Designing a nanobody against the phosphocarrier protein HPr

The target is the phosphocarrier protein HPr, with this sequence: MGVGSVERAITVAATAGLHARPAAEFVRLASAHPGAVEVRAEGRPPVDGASILGLMTLDVDRGETIVVAVDGPEAEALLDRLEAILDPG

The starting nanobody, numbered sequentially rather than by an antibody scheme, is: QVQLVESGGGLVQAGGSLRLSCAASGSISSVTQTGWYRQAPGKQRELVATINSGGKTNYADSVKGRFTISRDNAKNTVYLQMNSLKPEDTAVYYCRHVVSSSGRYDWYWGQGTQVTVSS

All structures and outcomes here come from computed predictions, and none has been measured.

Is the variant with asparagine 58 to tyrosine and arginine 96 to lysine a stronger binder? No, it is predicted to be far weaker. In the starting nanobody, Asn58 hydrogen-bonds to target Asp87 and Arg96 to target Thr65. The variant cannot be placed reliably on HPr, and either change could be responsible, so the starting design remains the parent sequence.

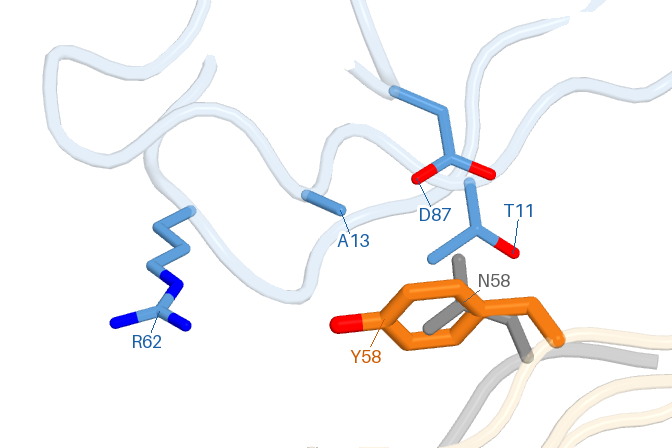
Asparagine 58 to tyrosine near target Thr11, Ala13 and Asp87, with the old side chain gray, the new one orange and target residues blue. The close-ups each come from a single predicted structure, whose polar contacts are dashed; the description keeps to bonds found in a majority of the models.

Should glutamine 33 to tyrosine with valine 98 to phenylalanine keep, gain or lose binding? It is likely to lose a great deal. The binder's Gln33, in CDR1, hydrogen-bonds to target Thr11 and Thr65, and its Val98, in CDR3, rests against Thr65. No dependable binding arrangement emerges for the variant, perhaps because aromatic rings crowd a spot suited to smaller side chains.

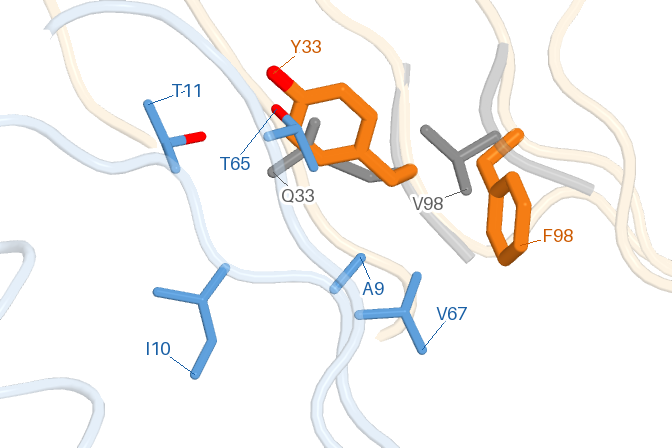
Glutamine 33 to tyrosine and valine 98 to phenylalanine, overlaid on the earlier pose near target Thr11 and Thr65.

How do serine 30 to arginine and threonine 57 to isoleucine alter the interaction? The predicted interaction is greatly enhanced. Neither original residue touches HPr consistently, but the binder's new Arg30 reaches from CDR1 to form a salt bridge with target Glu7, while its Ile57 makes no lasting contact. The charge pair is the visible explanation, though neither change is tested alone. Both enter the parent sequence.

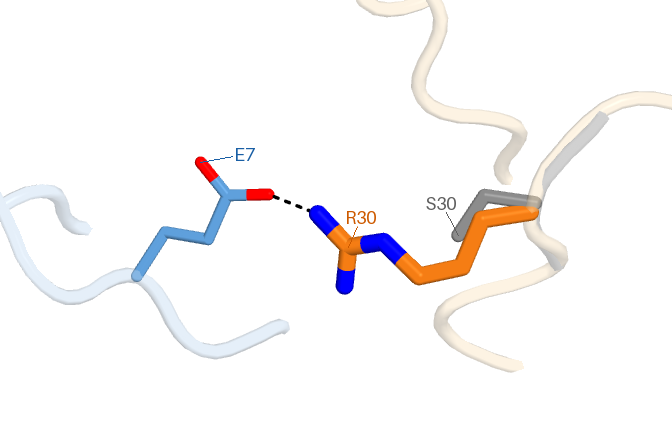
Serine 30 to arginine beside target Glu7.

What is the binding outcome of lysine 56 to arginine with tryptophan 107 to glycine? A large predicted reduction. The parent's Lys56 lies along target Glu83 and Asp87, forming a salt bridge with the latter, and its Trp107 covers target Ala41, Glu42 and Val67. The variant's placement is uncertain. Arginine preserves the charge, whereas glycine removes a whole ring system, making that change the likelier cause.

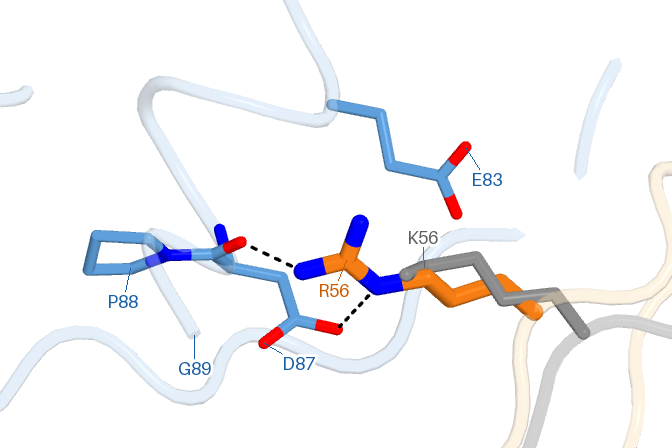
Lysine 56 to arginine near target Glu83 and Asp87.

How does the variant with asparagine 52 to serine and tryptophan 107 to valine compare with the parent sequence? It is modelled to bind far more weakly. The binder's Asn52 only grazes target Ala9 and Glu83, so the loss of its Trp107 again draws suspicion. Valine is hydrophobic but probably too small to cover the same surface, and no convincing complex results.

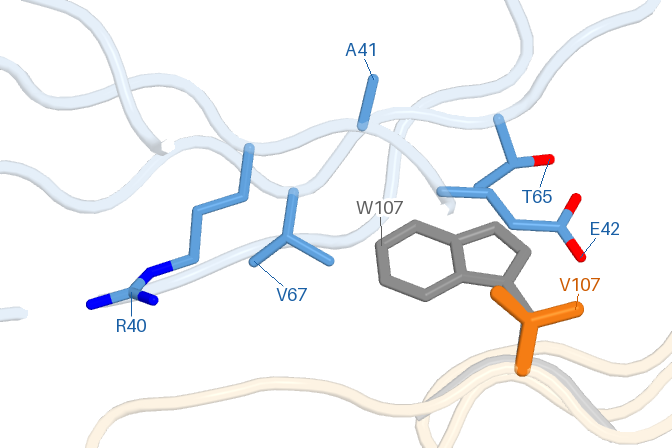
Tryptophan 107 to valine, overlaid on the earlier pose near target Ala41, Glu42 and Val67.

Is arginine 30 to glycine with asparagine 58 to lysine an upgrade? No, it is a steep predicted downgrade. Glycine cannot make the binder's salt bridge to target Glu7, and lysine replaces a compact residue that touches target Thr11 and hydrogen-bonds to Asp87. With no trustworthy structure for the variant, the two effects cannot be separated.

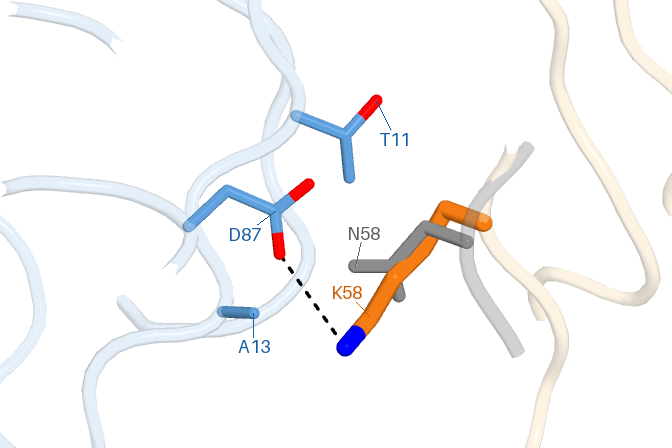
Asparagine 58 to lysine near target Thr11, Ala13 and Asp87.

Do arginine 30 to glutamate and tyrosine 105 to leucine make a stronger binder? No, a far weaker one is predicted. The parent's Tyr105, in CDR3, hydrogen-bonds to target Glu7 and lies against Glu7, Arg40 and Val67. Leucine lacks its hydroxyl, and the binder's new Glu30 may repel the glutamate that arginine attracted. That remains an inference, since the variant finds no clear position.

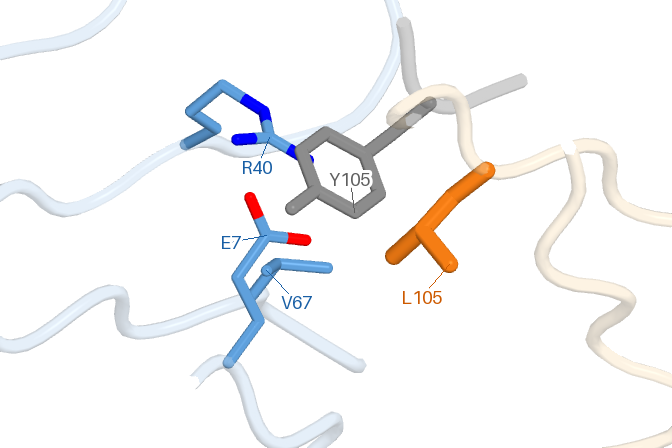
Tyrosine 105 to leucine near target Glu7, Arg40 and Val67.

Is glutamine 33 to arginine with tyrosine 105 to leucine expected to keep, gain or lose binding? It is expected to lose heavily. The parent's Gln33 sits against target Ala9 and Thr65 while hydrogen-bonding to Thr11 and Thr65. A longer, charged arginine may fit poorly among these small neutral residues, but the variant's structure is unresolved and the leucine could also contribute.

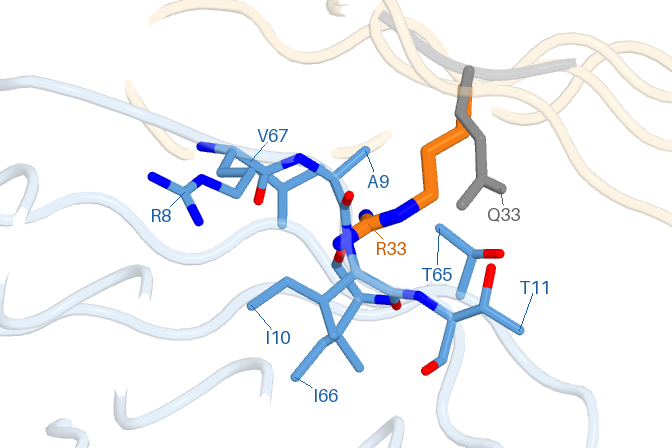
Glutamine 33 to arginine, overlaid on the earlier pose near target Ala9, Thr11 and Thr65.

What do threonine 32 to leucine and tyrosine 105 to aspartate do to the interaction? They enhance it in the prediction. The binder's Thr32 only brushed target Ala9, whereas Leu32 settles against target Val67, a good hydrophobic match. Its Asp105 gives up the tyrosine's contacts and its Arg30 loses the bridge to target Glu7, but its Asp106 gains one to target Arg40. The new contacts apparently outweigh the losses, showing that Tyr105 is replaceable in this setting. Both changes carry forward.

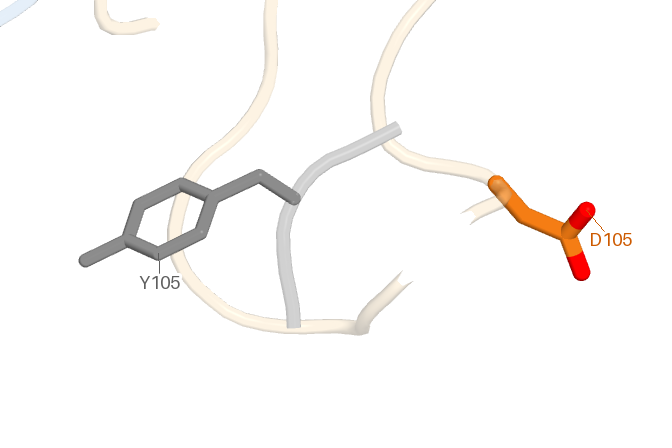
Tyrosine 105 to aspartate, with the old binder overlaid on the new pose and no target residue close enough to draw.

What is the outcome for asparagine 58 to lysine with serine 100 to arginine? A large reduction in predicted binding. The binder's Lys58 and Lys56 gain salt bridges to target Asp87 and Glu83, respectively. However, position 58 leaves target Thr11, and Arg100 merely skims target Glu7, to which serine hydrogen-bonded. The binder's Gln33 also stops nestling against target Thr65, and its framework residues Tyr37 and Leu47 lose target Gly63. Added charge pairs seem not to repay a poorer fit.

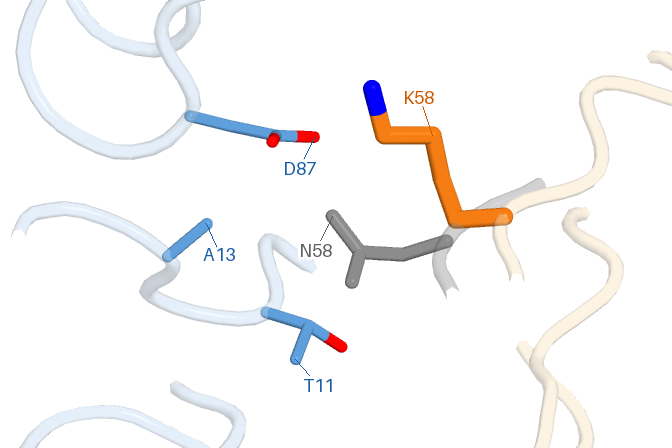
Asparagine 58 to lysine beside target Thr11, Ala13 and Asp87.

How does the variant with asparagine 58 to aspartate and serine 100 to leucine bind relative to the parent sequence? It is predicted to bind about as well. The binder's Asp58 still touches target Thr11, but puts a negative charge near Asp87 in place of a hydrogen bond. Its Leu100 trades a hydrogen bond to target Glu7 for close packing. The effects may cancel or may both be small, and the parent sequence stays.

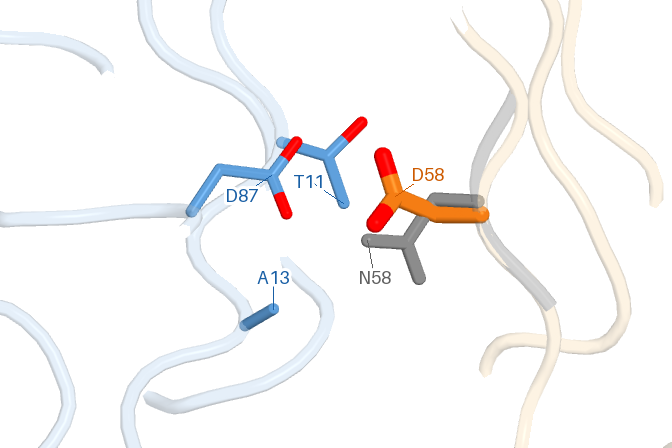
Asparagine 58 to aspartate near target Thr11 and Asp87.

Is leucine 32 to asparagine with lysine 56 to asparagine an upgrade? No, the prediction is a major downgrade. The parent's Leu32 meets target Val67, and its Lys56 runs along target Glu83 and Asp87. Asparagine offers neither a hydrophobic surface for the first site nor length and positive charge for the second, which may explain why no credible complex appears.

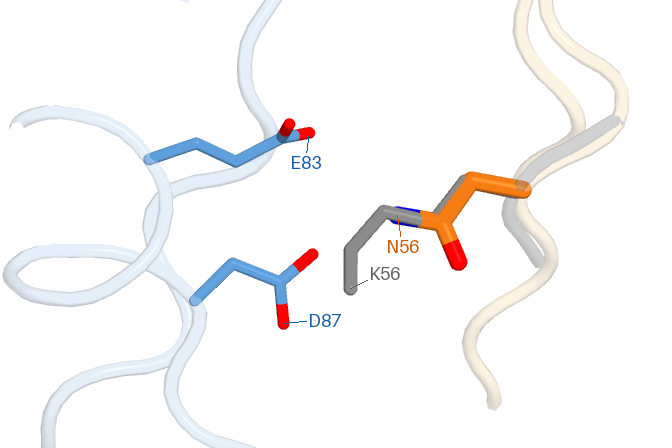
Lysine 56 to asparagine, overlaid on the earlier pose near target Glu83 and Asp87.

Is the variant with leucine 32 to glutamate and arginine 96 to tyrosine a stronger binder? No, its computed binding is far weaker. Glutamate would bring a charge to the hydrophobic target Val67, and tyrosine may be unable to reproduce the hydrogen bond from the binder's Arg96 to target Thr65. The variant's position on HPr is too uncertain to tell which matters more.

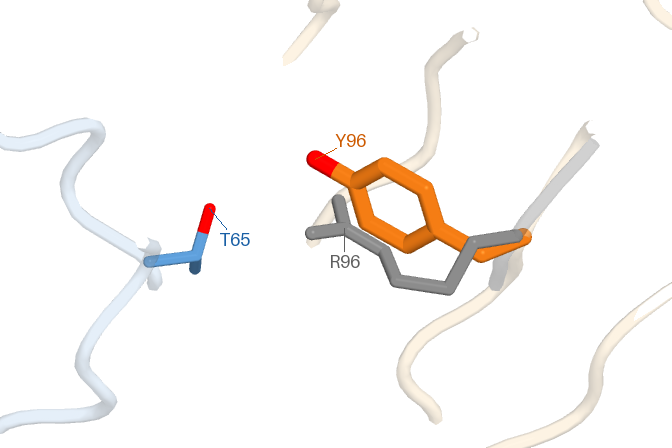
Arginine 96 to tyrosine, overlaid on the earlier pose near target Thr65.

Will serine 101 to proline with glycine 103 to alanine keep, gain or lose binding? It is likely to keep it. In CDR3, Ser101 has only glancing contact with target Glu7 and Arg40, and proline still skims Glu7. Neither glycine nor alanine at binder position 103 engages HPr steadily. The hydrogen bond from the binder's Tyr37 to the target Gly63 backbone disappears without evident cost. Neither change is adopted.

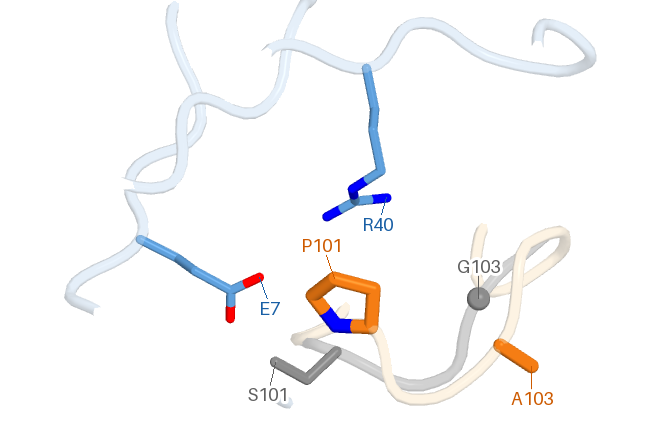
Serine 101 to proline and glycine 103 to alanine near target Glu7 and Arg40.

How do leucine 32 to arginine and aspartate 106 to valine affect the interaction? It is greatly diminished in the model. The binder gives up its leucine against target Val67 along with the negative charge that paired with target Arg40. Both are contacts gained in the previous improvement, and the variant has no well-defined place on HPr.

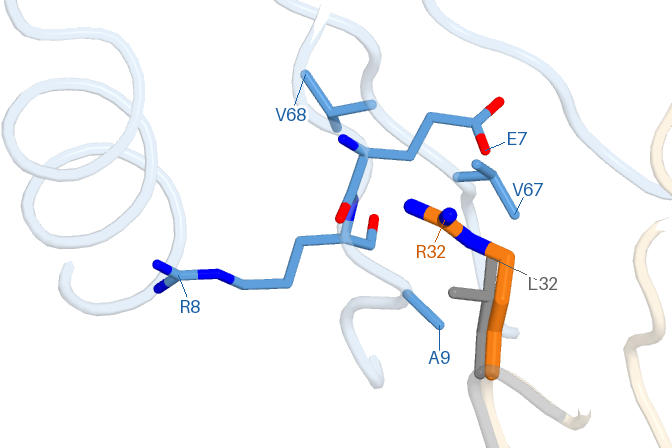
Leucine 32 to arginine, overlaid on the earlier pose near target Glu7, Ala9 and Val67.

What is the binding outcome of asparagine 58 to tyrosine with serine 100 to tryptophan? A predicted improvement. The binder's Tyr58 exchanges the hydrogen bond to target Asp87 for broader contact across Thr11, Ala13 and Asp87. Its Trp100 retains a hydrogen bond to target Glu7 and spreads over Glu7, Arg40 and Val67, the patch Tyr105 once covered. Elsewhere, the binder's Arg30 regains its bridge to Glu7, its Lys56 hydrogen-bonds to the Asp87 backbone, and its Gly103 backbone bonds to Arg40, although its Asp106 loses that partner.

The rings probably help by covering more surface, and both enter the parent sequence. Since Tyr58 is accommodated here, the first trial's loss may owe more to lysine 96, though the surrounding sequence differs.

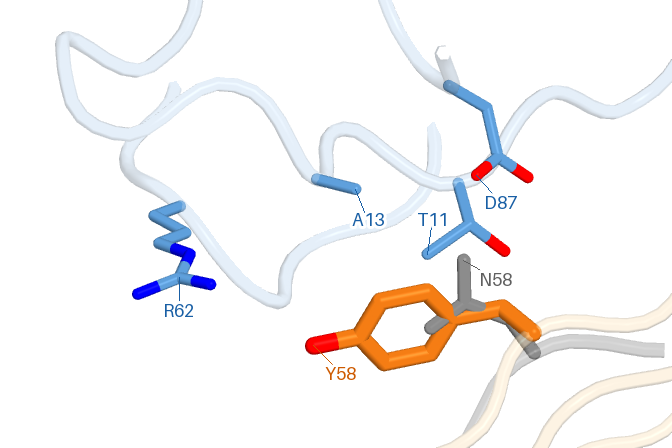
Asparagine 58 to tyrosine beside target Thr11, Ala13 and Asp87.

How does the variant with leucine 32 to glutamate and arginine 96 to lysine compare with this parent sequence? It is predicted to bind far more weakly. The binder's contacts with target Val67 and Thr65 are both at stake, and no reliable arrangement is found. Lysine keeps arginine's charge but lacks its reach and flat hydrogen-bonding group. Each change has appeared in another losing pair, so neither can be singled out.

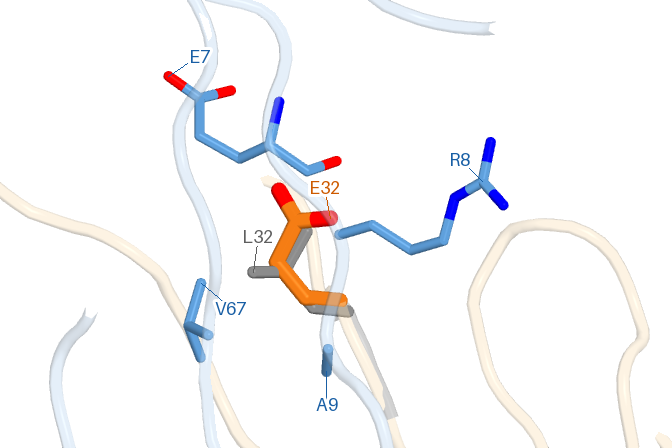
Leucine 32 to glutamate near target Glu7, Ala9 and Val67.

Is leucine 32 to tyrosine with glutamine 33 to tyrosine an upgrade? No, it is a large computed downgrade. These CDR1 neighbors fit against target Val67, Ala9 and Thr65, with glutamine also hydrogen-bonding to Thr11 and Thr65. Adjacent rings may be too bulky here, and the variant cannot be positioned with any certainty.

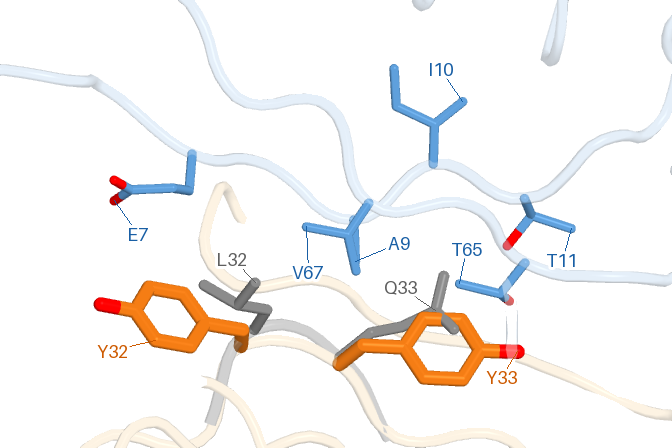
Leucine 32 to tyrosine and glutamine 33 to tyrosine, overlaid on the earlier pose near target Thr11, Thr65 and Val67.

The best design overall carries serine 30 to arginine, threonine 32 to leucine, threonine 57 to isoleucine, asparagine 58 to tyrosine, serine 100 to tryptophan and tyrosine 105 to aspartate. It is predicted to bind far better than the start, with a confidently modelled interface. Its sequence is: QVQLVESGGGLVQAGGSLRLSCAASGSISRVLQTGWYRQAPGKQRELVATINSGGKIYYADSVKGRFTISRDNAKNTVYLQMNSLKPEDTAVYYCRHVVWSSGRDDWYWGQGTQVTVSS

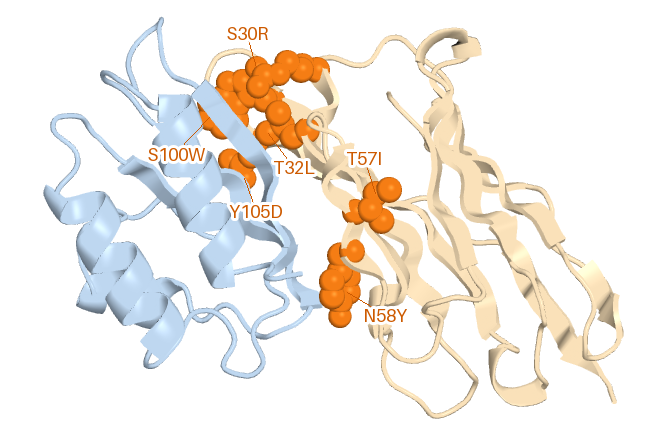
The final complex, with the target pale blue, the binder pale orange and side chains that differ from the start as orange spheres.

What does HPr want from a binder? On its strands, the predictions favor a snug fit: leucine at binder position 32 against target Val67, and the binder's Gln33, Thr50 and Arg96 hydrogen-bonding to target Thr11 or Thr65. They favor broad aromatic rings alongside, with the binder's Tyr58 over target Thr11, Ala13 and Asp87, its Trp100 over Glu7, Arg40 and Val67, and its Trp107 over Ala41, Glu42 and Thr65. The binder's framework adds Leu47 against target Gly63 and a hydrogen bond from Trp109 to target Glu42.

Complementary charges complete the favored design. The binder's Arg30 pairs with target Glu7, its Asp105 now pairs with target Arg40, and its Lys56 lies along target Glu83 and Asp87, with its Asn52 also hydrogen-bonding to Glu83.

The predictions argue against charged, polar or aromatic replacements for the binder's Leu32, larger residues at 33, lysine at 58, shrinking Trp107, and replacing Lys56 or Arg96, even with the same charge. Because every trial pairs its changes, these warnings are inferred from combinations, and no single change is proved responsible.